Substitutions in a minibinder for a bacterial cytidylyltransferase

A leucine on one of the target's helices meets both an oily isoleucine and a charged aspartate from the starting binder. The target is 2-C-methyl-D-erythritol 4-phosphate cytidylyltransferase from Candidatus Kryptonia, and its partner is a 79-residue minibinder. Every structure and binding outcome here comes from computation, not experiment.

Target sequence: MRVTAIIPAGGYGKRMSAGIHKQLIEIAGKPILVHTLEKFQNCDCIDAIIIAVAPEILLDVEHLVKKFNLTKVVEITVGGNERQDSVYNALQMMVYHYTEIVVVHDAVRPFISCEKICEVVSACKETGAAILAVRPKETVKLGDRDNFVGQTLDRDKLWLVQTPQAFYYTILQRAYKKAYTDSFYGTDDASLVERLGVKVKIVEGLYENIKITTPEDIEFARMMLER

Starting binder: DDGLTAEQRLAIMEARIATTREQGFHNNVNAFEILVAEGKKYYKENGGDDTDIKIAFRTVSKAYAINAAQYERDKAARQ

Folding the sequences together gives this model.
Amino acid sequence: MRVTAIIPAGGYGKRMSAGIHKQLIEIAGKPILVHTLEKFQNCDCIDAIIIAVAPEILLDVEHLVKKFNLTKVVEITVGGNERQDSVYNALQMMVYHYTEIVVVHDAVRPFISCEKICEVVSACKETGAAILAVRPKETVKLGDRDNFVGQTLDRDKLWLVQTPQAFYYTILQRAYKKAYTDSFYGTDDASLVERLGVKVKIVEGLYENIKITTPEDIEFARMMLER
Amino acid sequence: DDGLTAEQRLAIMEARIATTREQGFHNNVNAFEILVAEGKKYYKENGGDDTDIKIAFRTVSKAYAINAAQYERDKAARQ
Repeated sequence: MRVTAIIPAGGYGKRMSAGIHKQLIEIAGKPILVHTLEKFQNCDCIDAIIIAVAPEILLDVEHLVKKFNLTKVVEITVGGNERQDSVYNALQMMVYHYTEIVVVHDAVRPFISCEKICEVVSACKETGAAILAVRPKETVKLGDRDNFVGQTLDRDKLWLVQTPQAFYYTILQRAYKKAYTDSFYGTDDASLVERLGVKVKIVEGLYENIKITTPEDIEFARMMLER
Repeated sequence: DDGLTAEQRLAIMEARIATTREQGFHNNVNAFEILVAEGKKYYKENGGDDTDIKIAFRTVSKAYAINAAQYERDKAARQ
């Protein structure tokens, strides 16, 4: 089956910090985005990569793809206001790039392994929809509006969702069309697919597969990559 | 390529931005205007190197074609 990765690498809107594109911060001589793209470039279960980026950095990302010889990158398109819009813009580019399975992965998760990418793709081939997730290590509470504990949740039934998330192309396309018809914005791609009544398989992820969002995450990334 | 000059590519993109605005794809209008501005900046600052204008032109053209097809499908569905 033909497998294409979508890497939403930032768009415009309130989600971006003014003047900072975290995916372009350099660690060990490479932007974080390039570290992530290399994991997919070097993964045999991935046939092609489509990147969606903020228009201000799109031309710079084109130059980076050439500089680092990322030959699986077949398209770089503009992102949208939200992550969902950026993924949708990339998904629409598949009219130019035949695809049977779509793998969506956050640009700022550089610690994903090829083994886990291929595990989620294999689960998707069998089920039509699969995601990476990990169990919470801490006790999880629901709080009330005044920050009192309302309920202790059953940790054994909870999962902390990651990417990659893999879907049959036709399932993901239907999920996105329904979301926009209903004016619905989800927090991940699986939430859109769930709204079709499609079951989403969980594949155990990696605790080190963090999303780099804070200065502390950047320091962790330096320790991991500059060794 | 197709023999277009940087000036011709810029003119075509500006016309496509105007059509994109008329079709109601306002987020794309903002994105395309930024790509045009960044392509012009590179061109001016790098001795008339049109590499980034060419990239912007191809990117705008692909997204424009998708939007135009969607606009025509939506228009036909209302009739």

The binder faces the target with its second and third helices. Each substitution is made in the binder, and each trial starts from, and is compared with, the best design so far. Substitutions carry forward only where stated.

1. Ala31, on helix 2, rests against the target's Pro55 and Val78. What does Ala31→Trp do? Result: predicted binding is about the same. Tryptophan keeps both contacts and reaches target Tyr12, so a large ring appears to fit without bringing a net benefit.

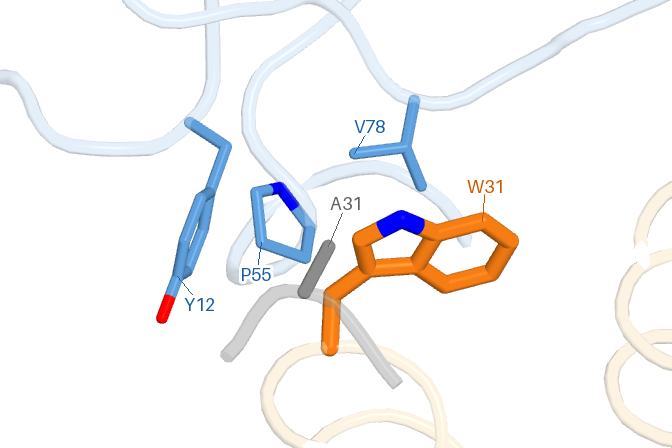
Ala31→Trp near Tyr12, Pro55 and Val78, with the old side chain gray, the new one orange and target residues blue. Throughout, dashed lines are the polar contacts of just the one model drawn; the text goes by what most predictions agree on, which may be fewer bonds.

2. On helix 3, Asp52 touches target Leu59 and hydrogen-bonds to His63, while Ile66 lies against target Gln92, Met93, Val95 and Tyr96. How does Asp52→Val/Ile66→Leu fare? Result: predicted affinity falls sharply, and the binder cannot be placed reliably. Valine cannot make the side-chain hydrogen bond and leucine branches differently from isoleucine; either change could be responsible.

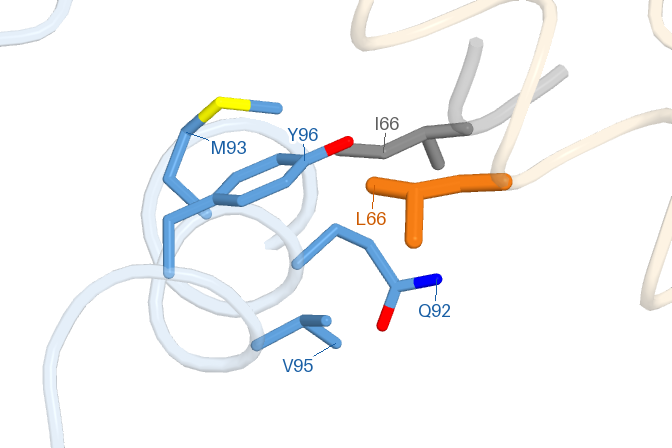
Ile66→Leu with target Gln92, Met93, Val95 and Tyr96.

3. Asn28, on helix 2, grazes target Val78. Lys62, on helix 3, forms a salt bridge with target Glu75 and leans on Met93 and Tyr96. What follows from Asn28→Asp/Lys62→Ser? Result: the modelled interaction gets weaker. Asp28 has no lasting contact, and Ser62 makes only a backbone hydrogen bond to target Tyr96. Losing lysine's charge and reach is a plausible cause, though the substitutions are not separated.

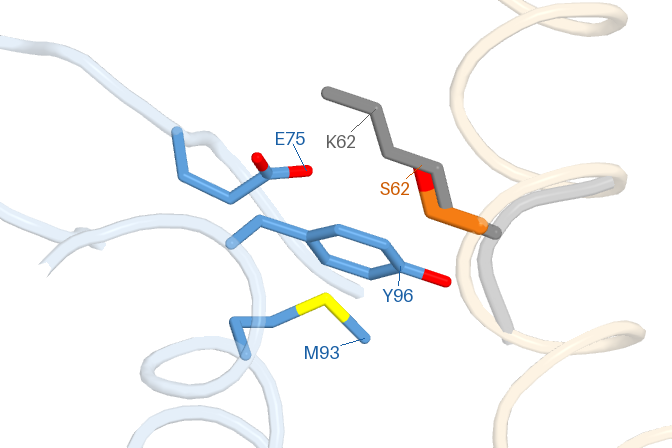
Lys62→Ser with target Glu75, Met93 and Tyr96.

4. What if Ala31→Gly removes the methyl group that meets target Pro55 and Val78? Result: predicted affinity is essentially unchanged. Glycine only brushes those residues and Tyr12, suggesting that the methyl contributes little.

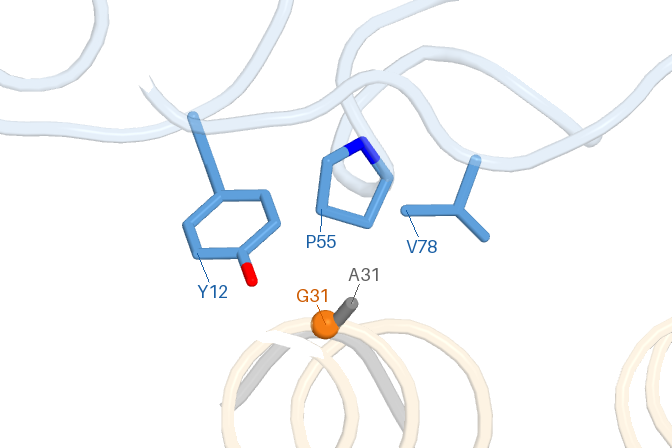
Ala31→Gly beside target Tyr12, Pro55 and Val78.

5. Ile55, on helix 3, sits against target Leu59 and Glu62. What happens with Ile55→Thr? Result: predicted binding is much weaker, with no dependable model of the complex. Threonine is also branched but is smaller and polar, so it probably covers the target's leucine poorly.

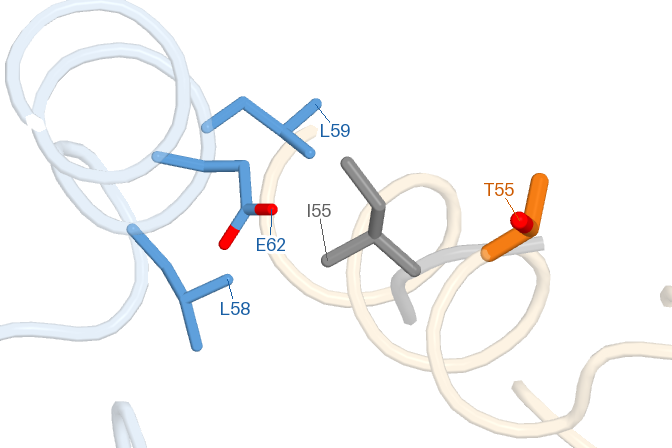
Ile55→Thr with target Leu58, Leu59 and Glu62.

6. Asn27, on helix 2, lightly touches target Asn81, and Lys62 pairs with target Glu75 beside Met93 and Tyr96. What does Asn27→Asp/Lys62→Arg do? Result: predicted affinity is far lower. No trustworthy bound arrangement emerges, so contacts cannot show whether the new negative charge, the bulkier arginine or both are at fault.

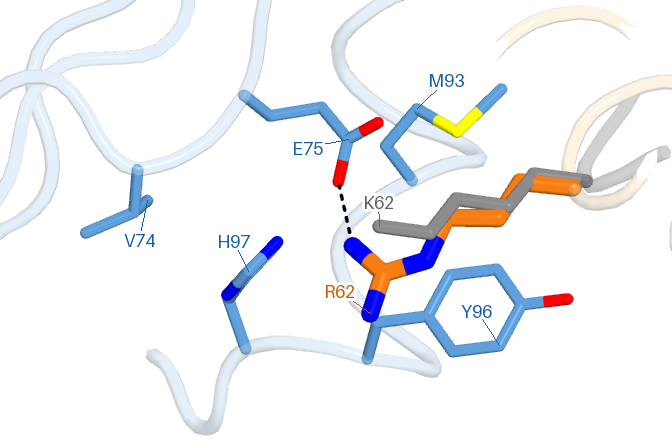
Lys62→Arg among target Val74, Glu75, Met93, Tyr96 and His97.

7. Ile34, on helix 2, lies against Pro55 and Glu56 in a target loop. How does Ile34→Lys compare? Result: the modelled interaction gets much weaker. Lysine still touches Pro55 and even forms a salt bridge with Glu56. A charged group must shed water to enter an interface, and here the pairing may not make up for that cost and the loss of a branched, nonpolar side chain.

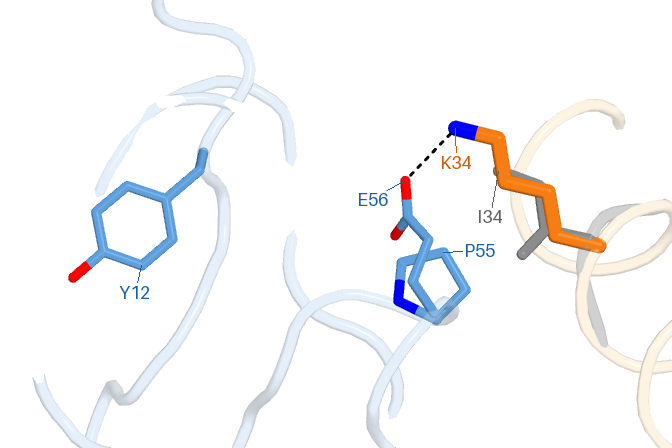
Ile34→Lys near target Tyr12, Pro55 and Glu56.

8. Arg58, on helix 3, makes only faint contact with target Glu62. What comes of Arg58→His? Result: predicted affinity falls steeply. Histidine grazes target Glu75 instead, and binder Asn27 settles against target Tyr12. Arginine's long, positive side chain may matter near these glutamates even without close contact; histidine is shorter and mostly neutral.

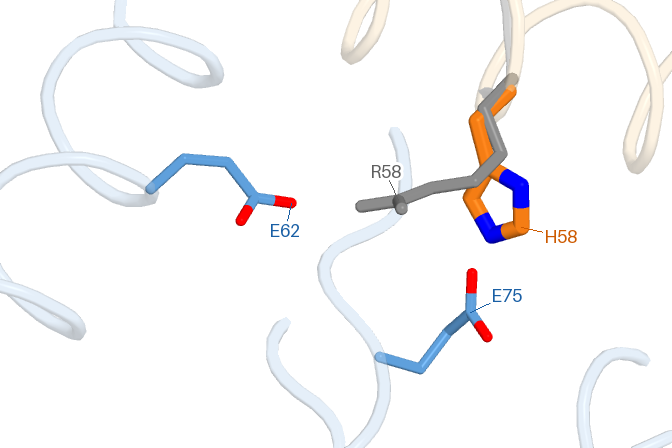
Arg58→His with target Glu62 and Glu75.

9. How does Ala31→Met fare, where alanine meets target Pro55 and Val78? Result: predicted binding is far weaker. Methionine keeps those contacts and extends to target Gly79 and Gly80. The contacts do not explain the loss, and size alone cannot, since the larger tryptophan is tolerated.

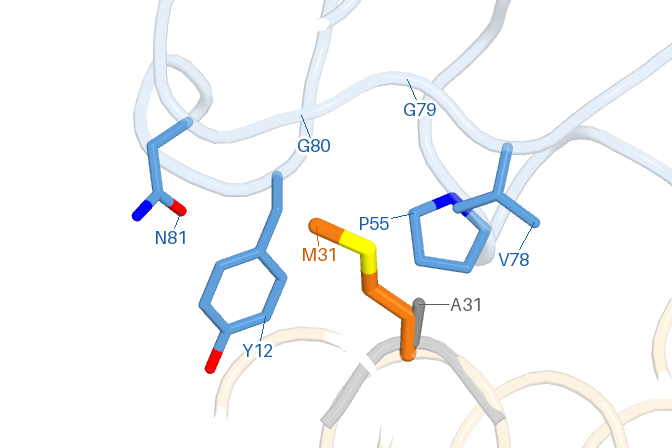
Ala31→Met among target Tyr12, Pro55, Val78, Gly79, Gly80 and Asn81.

10. Gly39, on helix 2, just reaches target Leu59. What does Gly39→Ala change? Result: predicted affinity rises, and the substitution is kept. Alanine itself still only skims Leu59, but binder Leu35 shifts its contact from target Pro55 to Leu59. Alanine favors a helix more than glycine does, so the gain may come from a steadier helix and adjusted packing.

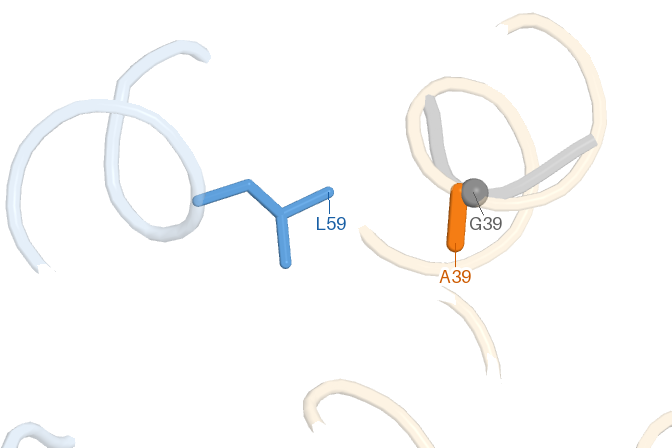
Gly39→Ala beside target Leu59.

11. Tyr42, on helix 2, has no consistent contact with the target. What happens with Tyr42→Arg? Result: predicted binding is stronger, making this the best design so far. Arginine lies along target Leu59 and forms a salt bridge with Asp60, while binder Glu38 also meets that leucine. A long side chain with a positive tip seems suited to a nonpolar spot beside an acid.

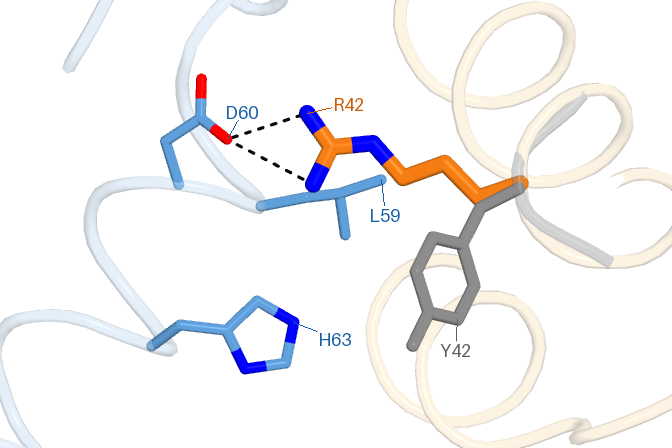
Tyr42→Arg with target Leu59, Asp60 and His63.

12. Arg42 and Asp52 both touch target Leu59, the former pairing with Asp60 and the latter hydrogen-bonding to His63. What follows from Arg42→Glu/Asp52→Ile? Result: predicted affinity is much lower. Ile52 stays against Leu59 and Glu42 hardly reaches it, while both polar links vanish. Binder Ala31, Glu38 and Lys62 also lose packing against target Pro55, Leu59 and Glu75, respectively. Repulsion from Asp60 and the missing hydrogen bond could each contribute.

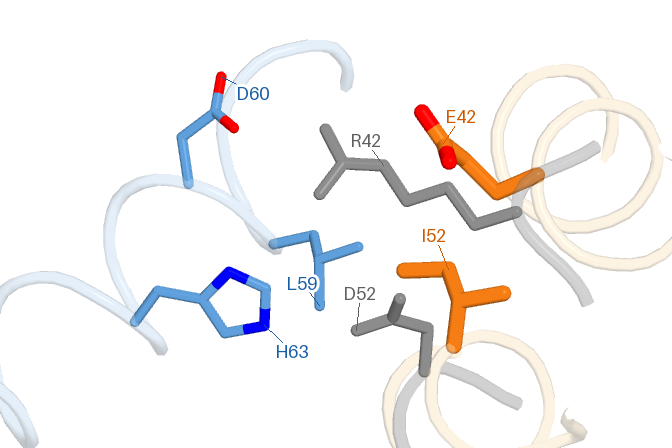
Arg42→Glu/Asp52→Ile near target Leu59, Asp60 and His63.

13. Binder Thr59, on helix 3, lightly contacts target Leu58 and the strand residues Ile76, Thr77 and Val78. How does Thr59→Gln compare? Result: the modelled interaction gets weaker. Glutamine's contacts are also faint, with target Glu75 replacing Val78. The longer side chain may fit less comfortably, though the contacts give no clear reason.

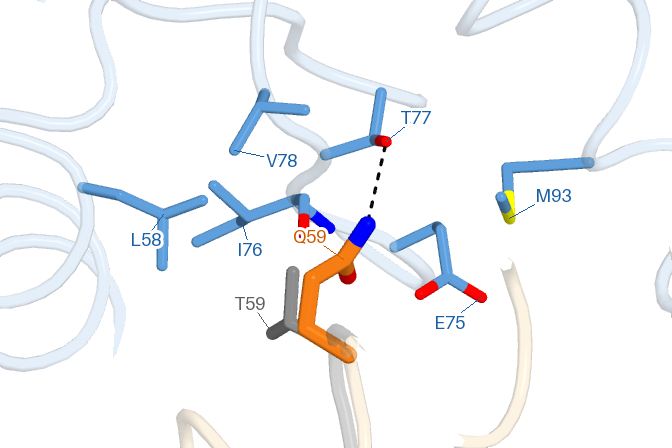
Thr59→Gln among target Leu58, Glu75, Ile76, Thr77 and Val78.

14. Ile34 now rests on target Tyr12 as well as Pro55 and Glu56. What does Ile34→Val do? Result: predicted affinity holds about level. Valine keeps the same partners, which suggests that a branched, nonpolar side chain matters more here than its exact length.

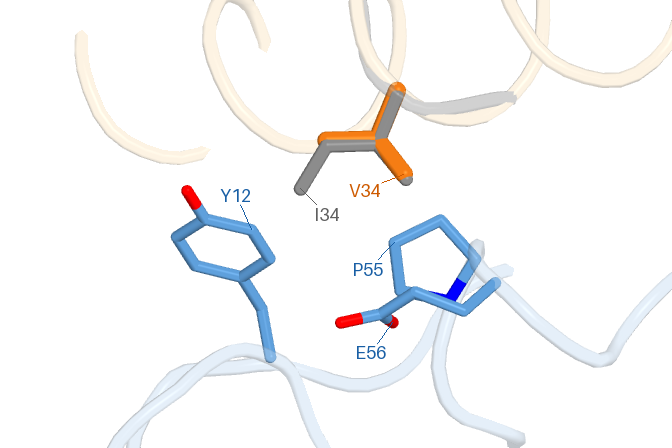
Ile34→Val with target Tyr12, Pro55 and Glu56.

15. Lys62 now lies against target Glu75 and Tyr96, with a salt bridge to the first and a backbone hydrogen bond to the second. What about Lys62→Arg alone? Result: predicted binding shows little change. Arginine preserves these interactions, although binder Arg58 loses a salt bridge it has by now formed with target Glu62. This casts suspicion on Asn27→Asp in trial 6, but the surrounding design differs.

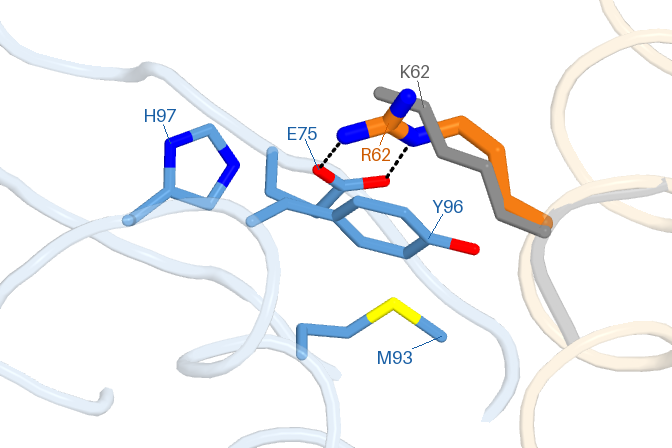
Lys62→Arg beside target Glu75, Met93, Tyr96 and His97.

16. Val29, on helix 2, makes no regular target contact, and Ala63, on helix 3, grazes target Met93. How does Val29→Ala/Ala63→Met fare? Result: the modelled interaction gets stronger, and both substitutions carry forward. Met63 nestles against target Asn89 and Met93, while Ala29 remains unengaged. Binder Asn28 gains a hydrogen bond to Asn89, and binder Lys62 again meets Met93. Methionine may be filling spare room, but neither substitution is tested alone.

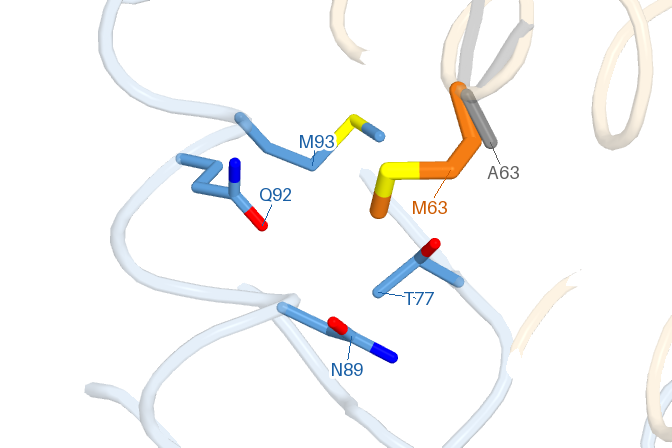
Ala63→Met with target Thr77, Asn89, Gln92 and Met93.

17. Binder Thr59 still brushes target Leu58, Ile76, Thr77 and Val78. What comes of Thr59→Phe? Result: predicted affinity falls. The ring presses against target Thr77, Val78 and Met93, but binder Asn28, Phe32 and Arg58 lose their respective links to target Asn89, Val78 and Glu62. Together with the glutamine result, this suggests that larger side chains here disturb the fit.

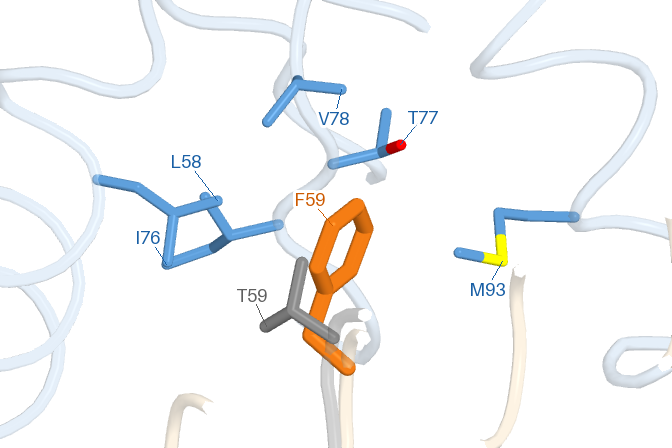
Thr59→Phe among target Leu58, Ile76, Thr77, Val78 and Met93.

The best design overall comes from trial 16 and carries Val29→Ala/Gly39→Ala/Tyr42→Arg/Ala63→Met. Its predicted binding is far stronger than the starting binder's, and its interface is modelled with confidence.

Final binder: DDGLTAEQRLAIMEARIATTREQGFHNNANAFEILVAEAKKRYKENGGDDTDIKIAFRTVSKMYAINAAQYERDKAARQ

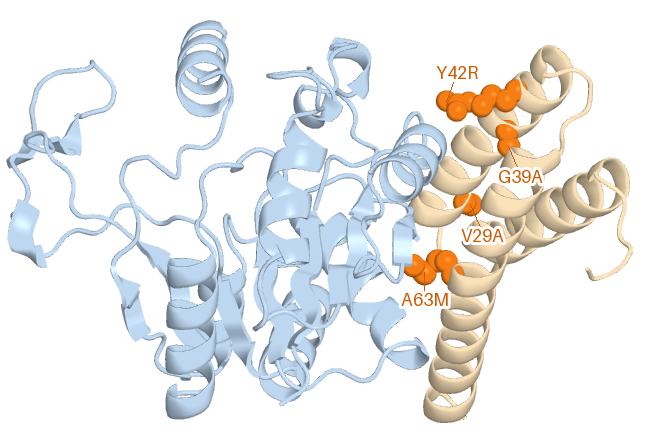
The final complex, with the target pale blue, the binder pale orange and side chains that differ from the start as orange spheres.

The predictions favor a binder that surrounds the target's Leu59 and makes polar links around it. Binder Leu35, Glu38, Arg42, Asp52 and Ile55 provide the cover, with helix-friendly alanine at 39. Binder Arg42 and Arg58 pair with target Asp60 and Glu62, and binder Asp52 hydrogen-bonds to target His63.

Toward target Glu75, Met93 and Tyr96, the favored binder has lysine or arginine at 62, with nonpolar Met63 and Ile66. Toward target Pro55, it has isoleucine or valine at 34, while 31 accepts alanine, glycine or tryptophan. Binder Asn27 and Asn28 hydrogen-bond to target Asn81 and Asn89, and a compact threonine suits binder position 59.

In the binder, the predictions argue against lysine at 34, threonine at 55, histidine at 58, methionine at 31, and glutamine or phenylalanine at 59. Acids at 27, 28 or 42, nonpolar residues at 52, serine at 62 and leucine at 66 are also suspect, though they appear only in paired substitutions. An added contact, even a salt bridge, does not by itself mean higher predicted affinity.